The target was a YybH family protein from Alphaproteobacteria.

Target sequence: MPLMVKDIGPTEDVEAIRNQRRGWKDAFVAKNVEQILSYYAPGDELVSYDIMPPLEYSGLDVYRESWKNFFGAFEGSPGMDNKDLQVKCSGDIAFATNLIRLHGKMSGHDVSMWLRETCCMRKIDGKWLLVHDHVSVPMDLSNGMALTGLTPT

Starting nanobody binder (numbered sequentially along the chain): QVQLQESGGGLVQAGDSLRLSCTTSGSTLSSYAMGWFRQAPGEEREFGASITRDGSTNYADSVKGRFTISRDNAKNTVYLQMNSLKAEDTAVYYCAAGYEFPESRAIFGGYWGQGTQVTVSS

Predicted complex (target, then binder):
Amino acid sequence: MPLMVKDIGPTEDVEAIRNQRRGWKDAFVAKNVEQILSYYAPGDELVSYDIMPPLEYSGLDVYRESWKNFFGAFEGSPGMDNKDLQVKCSGDIAFATNLIRLHGKMSGHDVSMWLRETCCMRKIDGKWLLVHDHVSVPMDLSNGMALTGLTPT
Amino acid sequence: QVQLQESGGGLVQAGDSLRLSCTTSGSTLSSYAMGWFRQAPGEEREFGASITRDGSTNYADSVKGRFTISRDNAKNTVYLQMNSLKAEDTAVYYCAAGYEFPESRAIFGGYWGQGTQVTVSS
């Protein structure tokens, strides 16, 4: 049975958001920090939740530094795959959900792990810009350990 | 939250040795994999060396055999012993604290020191 994609909202807005998600991924693969930040709302509107401390990043300045540090750990290009991207938008508010696979070589080791991603966006001056994103993995409550080895079914 | 402070950088001549230190605070060193990275002017930050909580080490090819990473959990300190230094080793050196995955792998991100300059003159 084919996978059903459940986008909601005007076709033009959904297409723009899907294009933005592709552009963001291309910037990530290129380790292009300034291009990544260009997909985010200007000023201090951004709040980002990553899988690693700190509990949150608030605003672009700290977020820029976090990306520089993150990319500093990769040897060569990092990779990102995605599965089940869904876009829902109405007016100037949108969110997108998917599973993403982060992969690459870090500190001499090949890594591959699937994460849950939610992106929240506003349409600002005709552009869909991120105001929030969140990545996570499940946790085993019996021992407090992150479950980094799960894969999509 | 772990806080990191590097020390021990400076100006040395090619062939010399230098030992960098990184002291942790806010949390115990024994909870983290630790690493040393470096960044030369105009270049991307590059992996140098890492050490897991149980003491397993890994090195970039460019420093293997010349650099040694070690840790002293009682002093909350990680060291990078750099021998046979070359002009190409000139960089800002950063300490990082990381997390181990179940496959004995380390991921670094979020916890970095401010860096210490190492300059190797010929």
């Amino acid at each position: 049975m084919p996978l059903m994609v459940k986008d909601i909202g005007p076709t033009e807005d959904v297409e723009a958001i899907r294009n933005q998600r592709r552009g963001w991924k291309d910037a990530f693969v290129a380790k292009n920090v300034e291009q990544i930040l260009s997909y985010y709302a200007p000023g201090d509107e951004l709040v980002s939740y990553d899988i690693m401390p700190p509990l949150e990043y608030s605003g672009l300045d700290v977020y820029r530094e976090s990306w520089k540090n993150f990319f500093g750990a990769f040897e060569g290009s990092p990779g990102m795959d995605n599965k089940d991207l869904q876009v829902k938008c109405s007016g100037d508010i949108a969110f997108a959900t998917n599973l993403i696979r982060l992969h690459g070589k870090m500190s001499g080791h090949d890594v591959s792990m699937w994460l849950r991603e939610t992106c929240c966006m506003r349409k600002i001056d005709g552009k869909w810009l991120l105001v929030h994103d969140h990545v996570s993995v499940p946790m085993d409550l019996s021992n407090g350990m992150a479950l980094t080895g799960l894969t999509p079914t | 939250q772990v806080q990191l402070q590097e020390s021990g950088g400076g100006l040395v001549q090619a062939g010399d040795s230098l030992r960098l230190s990184c002291t942790t605070s806010g949390s115990t060193l024994s909870s983290y994999a630790m690493g040393w990275f470096r960044q030369a002017p105009g270049e991307e930050r590059e992996f140098g060396a890492s050490i897991t909580r149980d003491g397993s080490t890994n090195y970039a090819d460019s420093v293997k055999g010349r650099f040694t990473i070690s840790r002293d959990n009682a002093k909350n300190t990680v060291y990078l012993q750099m021998n046979s230094l070359k002009a190409e080793d000139t960089a800002v050196y950063y300490c990082a604290a990381g997390y181990e995955f179940p496959e004995s792998r380390a991921i670094f991100g979020g916890y970095w020191g401010q860096g210490t300059q190492v300059t190797v003159s010929s």

All structures and binding effects described here were predicted computationally, not measured in a laboratory.

## Trial 1: R105->Y and F108->I

In the binder's CDR3 loop, R105 lay against target H109 and F108 against target S107. The variant carrying R105->Y and F108->I showed essentially no change in predicted affinity, and the starting design was kept. It could not be placed reliably on the target, so the tie said little about either side chain.

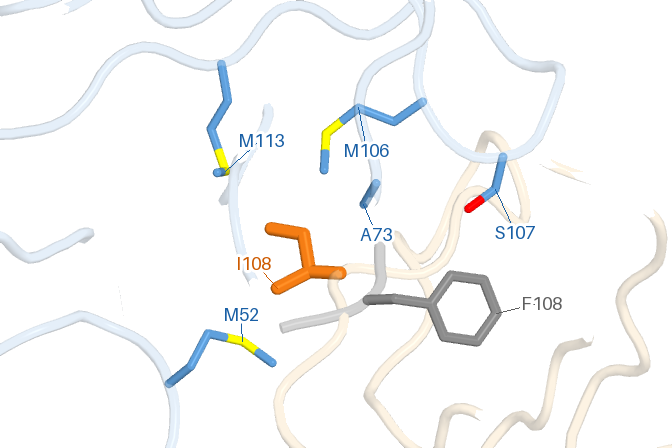
F108->I near target M52, M106 and S107, with the old side chain in gray, the new one in orange and target residues in blue. In every panel, a dashed line is a polar contact in that particular model; the text counts only contacts that most of the models share.

## Trial 2: S50->A and Y111->G

Binder S50, in CDR2, had no consistent target contact, while Y111, in CDR3, rested on target P53. S50->A with Y111->G diminished predicted binding and was discarded. No dependable binding geometry emerged. Removing an aromatic ring from a proline surface may have contributed, although the substitutions were not separated.

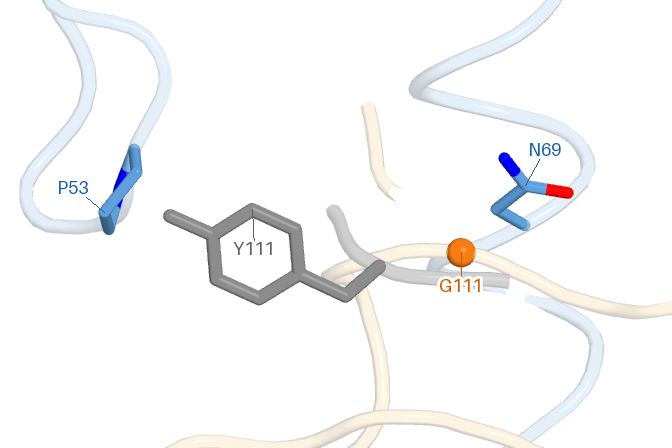
Y111->G with target P53 and N69.

## Trial 3: F101->L and G109->D

In CDR3, binder F101 contacted target T148, and G109 grazed target M52. Owing to F101->L and G109->D, the modelled complex weakened, and the pair was dropped. The variant's placement was uncertain. A carboxylate beside a nonpolar methionine could have been costly, as could the lost ring.

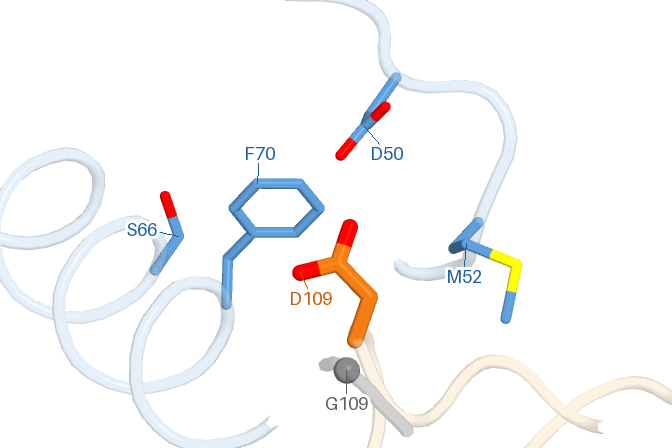
G109->D among target D50, M52, S66 and F70.

## Trial 4: G109->F and Y111->E

G109->F and Y111->E replaced the binder residues bordering target M52 and P53, respectively. The predicted interaction benefited, and this variant became the best design so far.

Binder F109 only brushed target N69, A73 and S107, and E111 barely reached target P53. Elsewhere, binder F101 shifted from target T148 to V111, binder P102 settled on T148, and the backbone of binder I107 formed a hydrogen bond to target S107. Framework residues F37 and R45 lost their packing on target A73 and G72. The gain may have come from reseating the loop, perhaps because a flexible glycine was removed, but neither substitution could be credited alone.

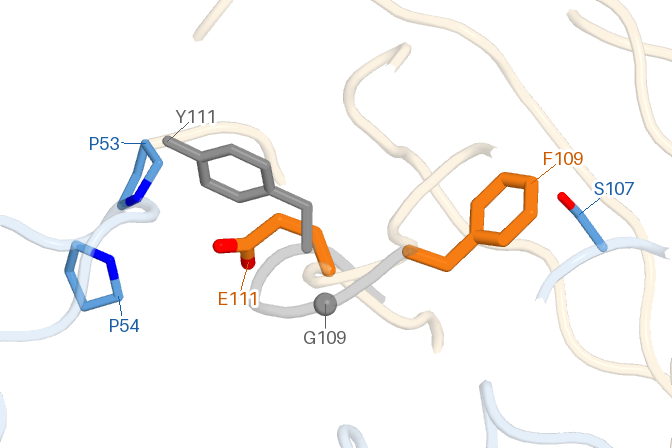
G109->F and Y111->E with target P53, P54 and S107.

## Trial 5: F108->L

Binder F108 now sat against target M52, F70 and M106. With F108->L, the binder was predicted to perform like the best design so far, and F108 was retained. Leucine kept those contacts and added target I51, while binder F37 returned to target A73. This nonpolar patch apparently accepted an aliphatic side chain as readily as an aromatic one.

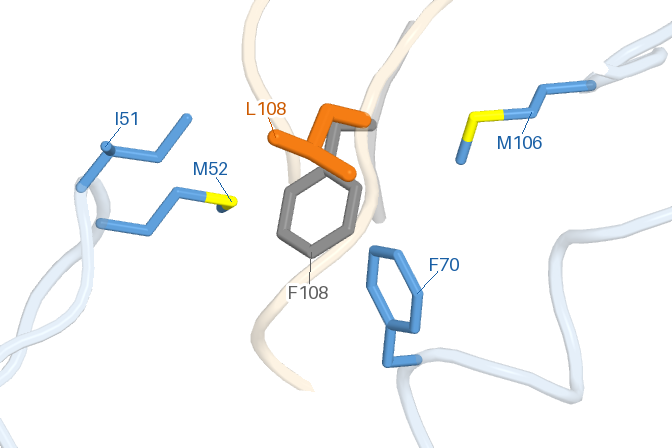
F108->L among target I51, M52, F70 and M106.

## Trial 6: F101->Q

Binder F101 lay against target M106, V111 and M113. When F101->Q was introduced, the modelled complex was much tighter, and the variant became the best design so far.

Glutamine hydrogen-bonded to the backbone of target S112 and T148 and also packed against T148. Binder F37, R45 and F47 made contact with target A73, G72 and E75, respectively, while binder P102 left target T148 and binder F108 left target F70. The amide probably satisfied backbone polar groups that a phenyl ring could not, despite the hydrophobic side chains nearby.

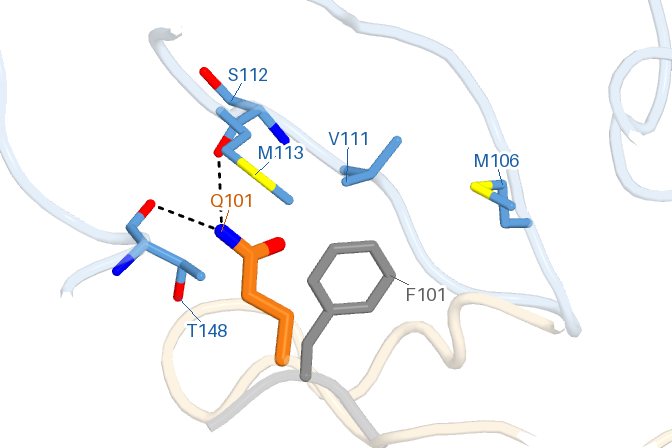
F101->Q with target M106, V111, S112, M113 and T148.

## Trial 7: E103->N

Binder E103, in CDR3, hydrogen-bonded to target T148 and to the backbone of G149, against which it also packed. The E103->N variant showed a loss in predicted affinity and was set aside. Asparagine held no lasting contact, and hydrogen bonds from binder R45 to target N69 and from binder Q101 to the target T148 backbone disappeared. The shorter, neutral side chain probably lacked the reach or charge to hold this target loop.

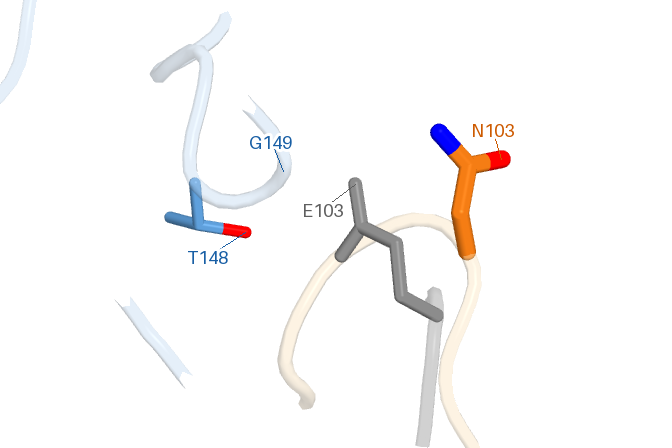
E103->N beside target T148 and G149.

## Trial 8: Y99->R and Q101->R

In CDR3, binder Y99 lightly touched target M52, and Q101 bonded to the backbone of target S112 and T148. Predicted binding was sharply diminished by Y99->R with Q101->R, and neither was kept. The model gave no reliable arrangement. Two long, charged side chains may have suited the methionine-rich surroundings poorly, and arginine lacks glutamine's side-chain hydrogen-bond acceptor.

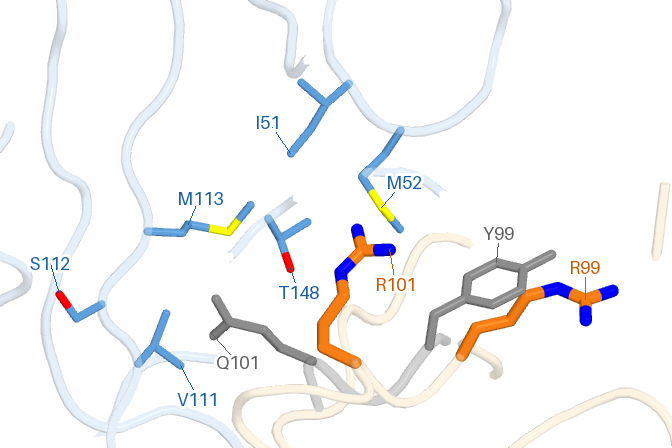
Y99->R and Q101->R with target I51, M52, V111, M113 and T148.

## Trial 9: Q101->F and A106->V

Q101->F removed the binder amide bonded to target S112 and T148, while A106->V enlarged a CDR3 residue resting on target V111. The modelled complex weakened greatly, and the variant was rejected. Valine still met target V111, but F101 found no steady partner and binder E103 lost its hold on target T148 and G149. New packing of binder F47 on target G108 and binder F109 on target S107 apparently did not compensate. The result was consistent with the reversal of trial 6, although valine may have contributed.

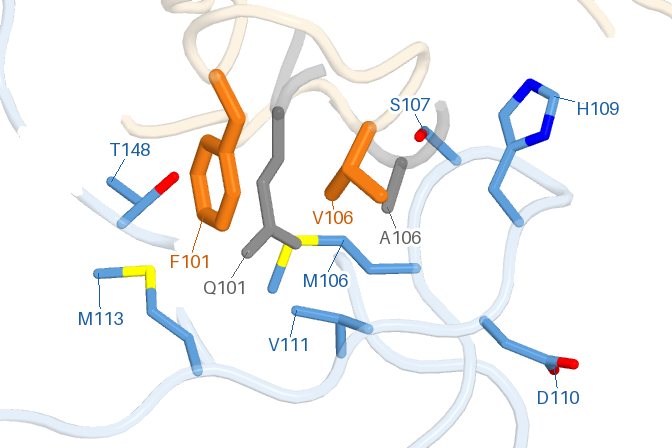
Q101->F and A106->V with target M106, V111, M113 and T148.

## Trial 10: N58->L and A106->H

Binder N58, in CDR2, hydrogen-bonded to the backbone of target S107, and A106 contacted target V111. The predicted interaction suffered badly with N58->L and A106->H, so both were discarded. The resulting geometry was uncertain. Leucine's side chain cannot form hydrogen bonds, and histidine may have crowded the alanine site, so either could have been responsible.

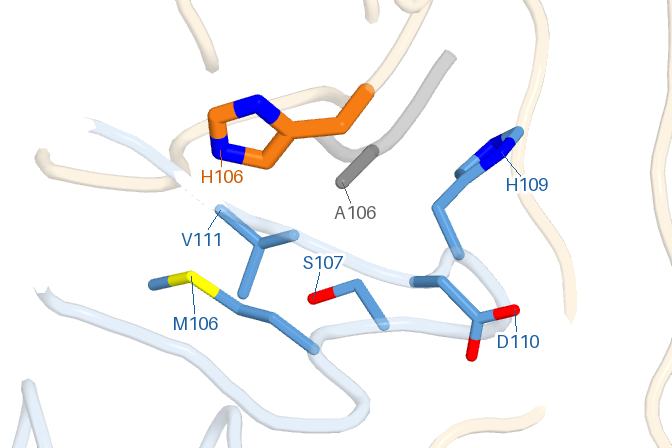
A106->H near target M106, S107, H109, D110 and V111.

## Trial 11: I107->H

Binder I107, in CDR3, bonded to target S107 through its own backbone. With I107->H, the binder was predicted to fall far short of the best design so far, and isoleucine stayed. No trustworthy placement was obtained, and the contacts did not explain the loss, since histidine has the same backbone groups. The branched, nonpolar isoleucine may have helped shape the loop.

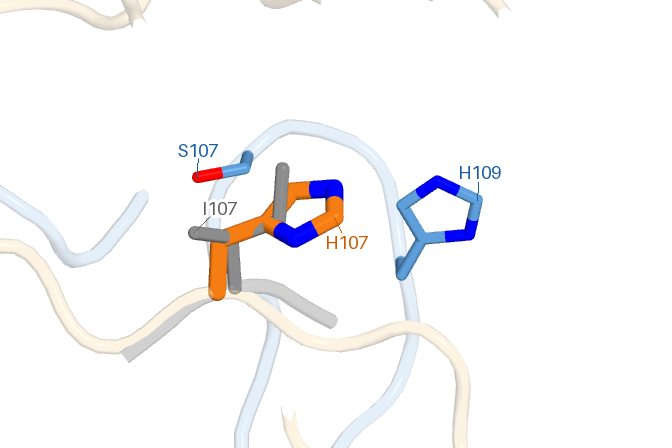
I107->H beside target S107 and H109.

## Trial 12: F108->L and E111->K

Binder F108 now contacted target M52, L102, M106, V111 and M113, while binder E111 skimmed target P53. When F108->L and E111->K were introduced, predicted binding was about the same, and neither was adopted. Leucine retained the methionine contacts, and lysine had no consistent partner. As in trial 5, leucine seemed adequate, and the charge at binder position 111 appeared to matter little.

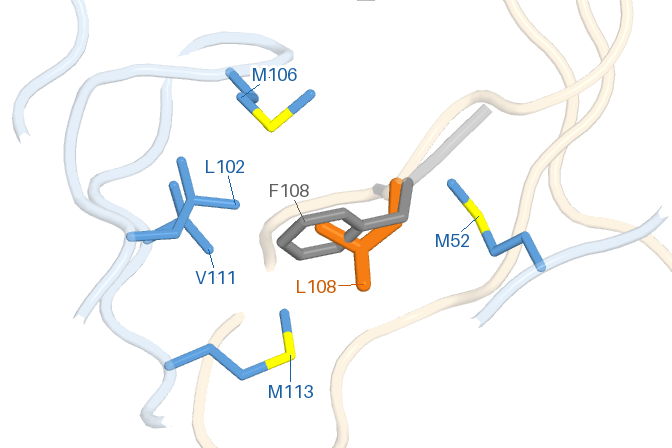
F108->L among target M52, L102, M106, V111 and M113.

## Trial 13: Q101->L and A106->S

Binder Q101 engaged the backbone of target S112 and T148, and A106 lay on target V111. The variant with Q101->L and A106->S showed a large loss in predicted affinity and was dropped. Leucine packed on target M113, and serine hydrogen-bonded to the backbone of target D110. These contacts seemingly could not replace the glutamine's bonds and the alanine's packing.

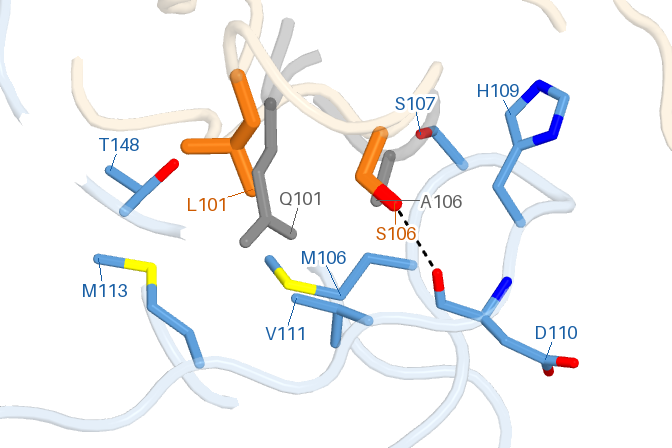
Q101->L and A106->S with target D110, V111, M113 and T148.

## Trial 14: Q101->F and E103->P

Q101->F and E103->P replaced the binder side chains that hydrogen-bonded to target S112, T148 and G149. Predicted binding was greatly diminished, and the pair was not kept. F101 lay against target I51 and T148, P103 barely met T148, and binder F47 gained contact with target G108. Losing the polar anchors was the likely cause, though proline may also have distorted CDR3.

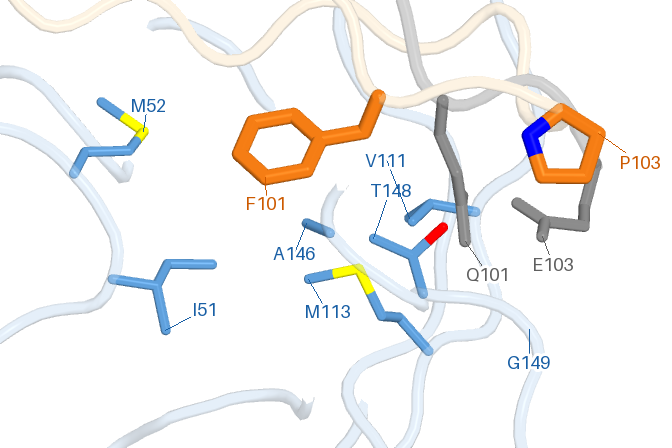
Q101->F and E103->P with target I51, T148 and G149.

## Trial 15: A106->D and F108->I

Binder A106 touched target V111, part of the nonpolar patch that binder F108 covered. Owing to A106->D and F108->I, the modelled complex weakened markedly, and both were rejected. The variant could not be positioned with confidence. Aspartate beside target V111 and near the acidic D110 was a plausible cause, particularly as F108->I had featured in a tie in trial 1, though that comparison was itself uncertain.

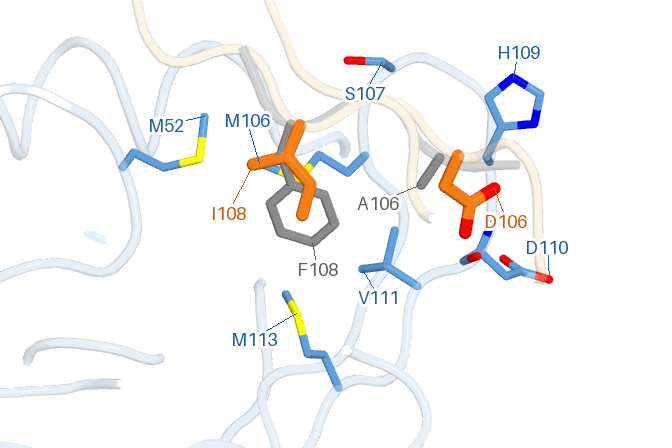
A106->D and F108->I with target M52, M106, D110, V111 and M113.

## Trial 16: P102->R and E111->Y

In CDR3, binder P102 made only marginal contact with target T148, as did E111 with target P53. The predicted interaction benefited from P102->R and E111->Y, and this variant became the best design so far. The restored tyrosine packed on target P53, arginine had no steady target contact, and binder Q101 lost its bond to the target S112 backbone. Ring packing on proline offered the most direct explanation, but an effect of replacing P102 on loop shape could not be excluded.

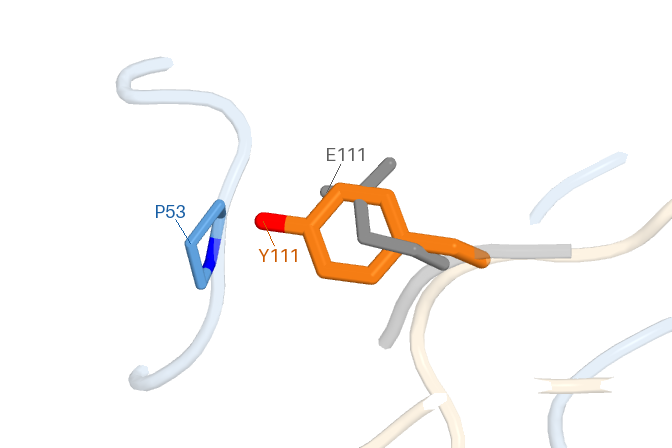
E111->Y beside target P53.

## Trial 17: E103->T and A106->L

Binder E103 held target T148 and G149, and A106 rested on target V111. With E103->T and A106->L, the binder was predicted to perform far below the best design so far, and the variant was discarded.

Threonine only grazed target M145, while leucine contacted target M106 and V111. Binder R102 gained packing on target M145, and the binder R105 backbone bonded to target H109. However, binder Q101 lost its bond to the target T148 backbone, and binder F108 lost target L102 and V111. Threonine was probably too short, and leucine may have displaced F108.

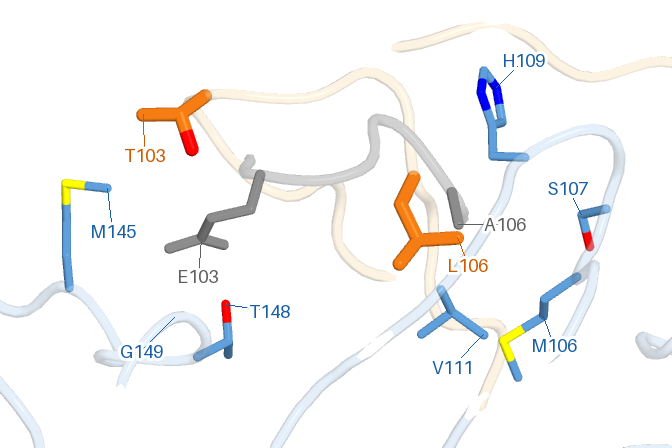
E103->T and A106->L with target M106, V111, M145, T148 and G149.

## Trial 18: E103->S

When E103->S alone replaced the binder glutamate bonded to target T148 and G149, the modelled complex was much weaker, and E103 was retained. Serine made no lasting contact, although binder Q101 regained its bond to the target S112 backbone. As with asparagine and threonine, a short, neutral polar group seemed unable to stand in for the carboxylate.

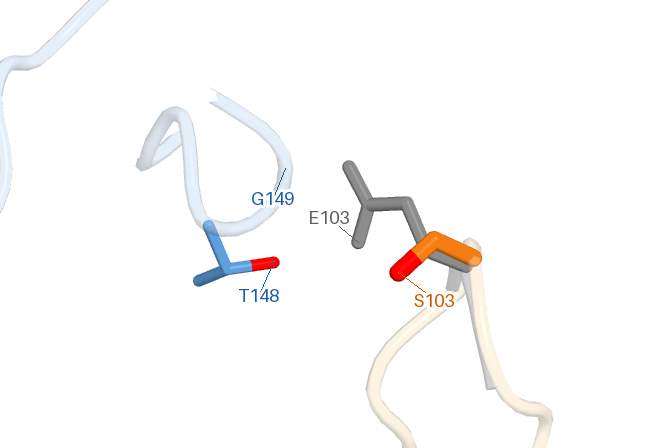
E103->S beside target T148 and G149.

## What the predictions favored

The best design overall came from trial 16. It differed from the start by F101->Q, P102->R and G109->F, and was predicted to bind far better, with a confidently modelled interface.

Final sequence: QVQLQESGGGLVQAGDSLRLSCTTSGSTLSSYAMGWFRQAPGEEREFGASITRDGSTNYADSVKGRFTISRDNAKNTVYLQMNSLKAEDTAVYYCAAGYEQRESRAIFFGYWGQGTQVTVSS

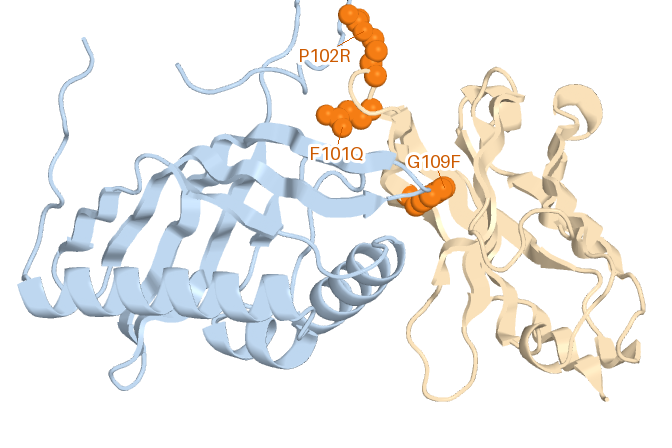
The final complex, with the target in pale blue, the binder in pale orange and side chains that differ from the start as orange spheres.

The predictions favored polar anchors on the target's T148–G149 loop: glutamine at binder position 101 and glutamate at 103, each supported by single substitutions. Next to these, they favored a sizeable hydrophobic residue at 108, phenylalanine or leucine, over target M52, M106 and M113. Isoleucine was preferred to histidine at 107. Paired substitutions gave weaker support for alanine at 106 against target V111, tyrosine at 111 on target P53, and asparagine at 58 bonded to the target S107 backbone. Binder R102 and F109 made little direct contact, and their individual value remained unresolved.

Binder Y99 packed on target M52 and P53, and R105 on target H109. The framework contacts were never varied: binder E44 formed a salt bridge with target K31, while F37, R45, F47 and W112 covered target N69, G72, A73, E75 and S107.

The predictions argued against shortening and neutralizing binder E103, placing a hydrophobic residue or arginine at 101, or introducing histidine at 107. Larger or polar residues at 106 also looked risky, although they were only tried alongside other substitutions.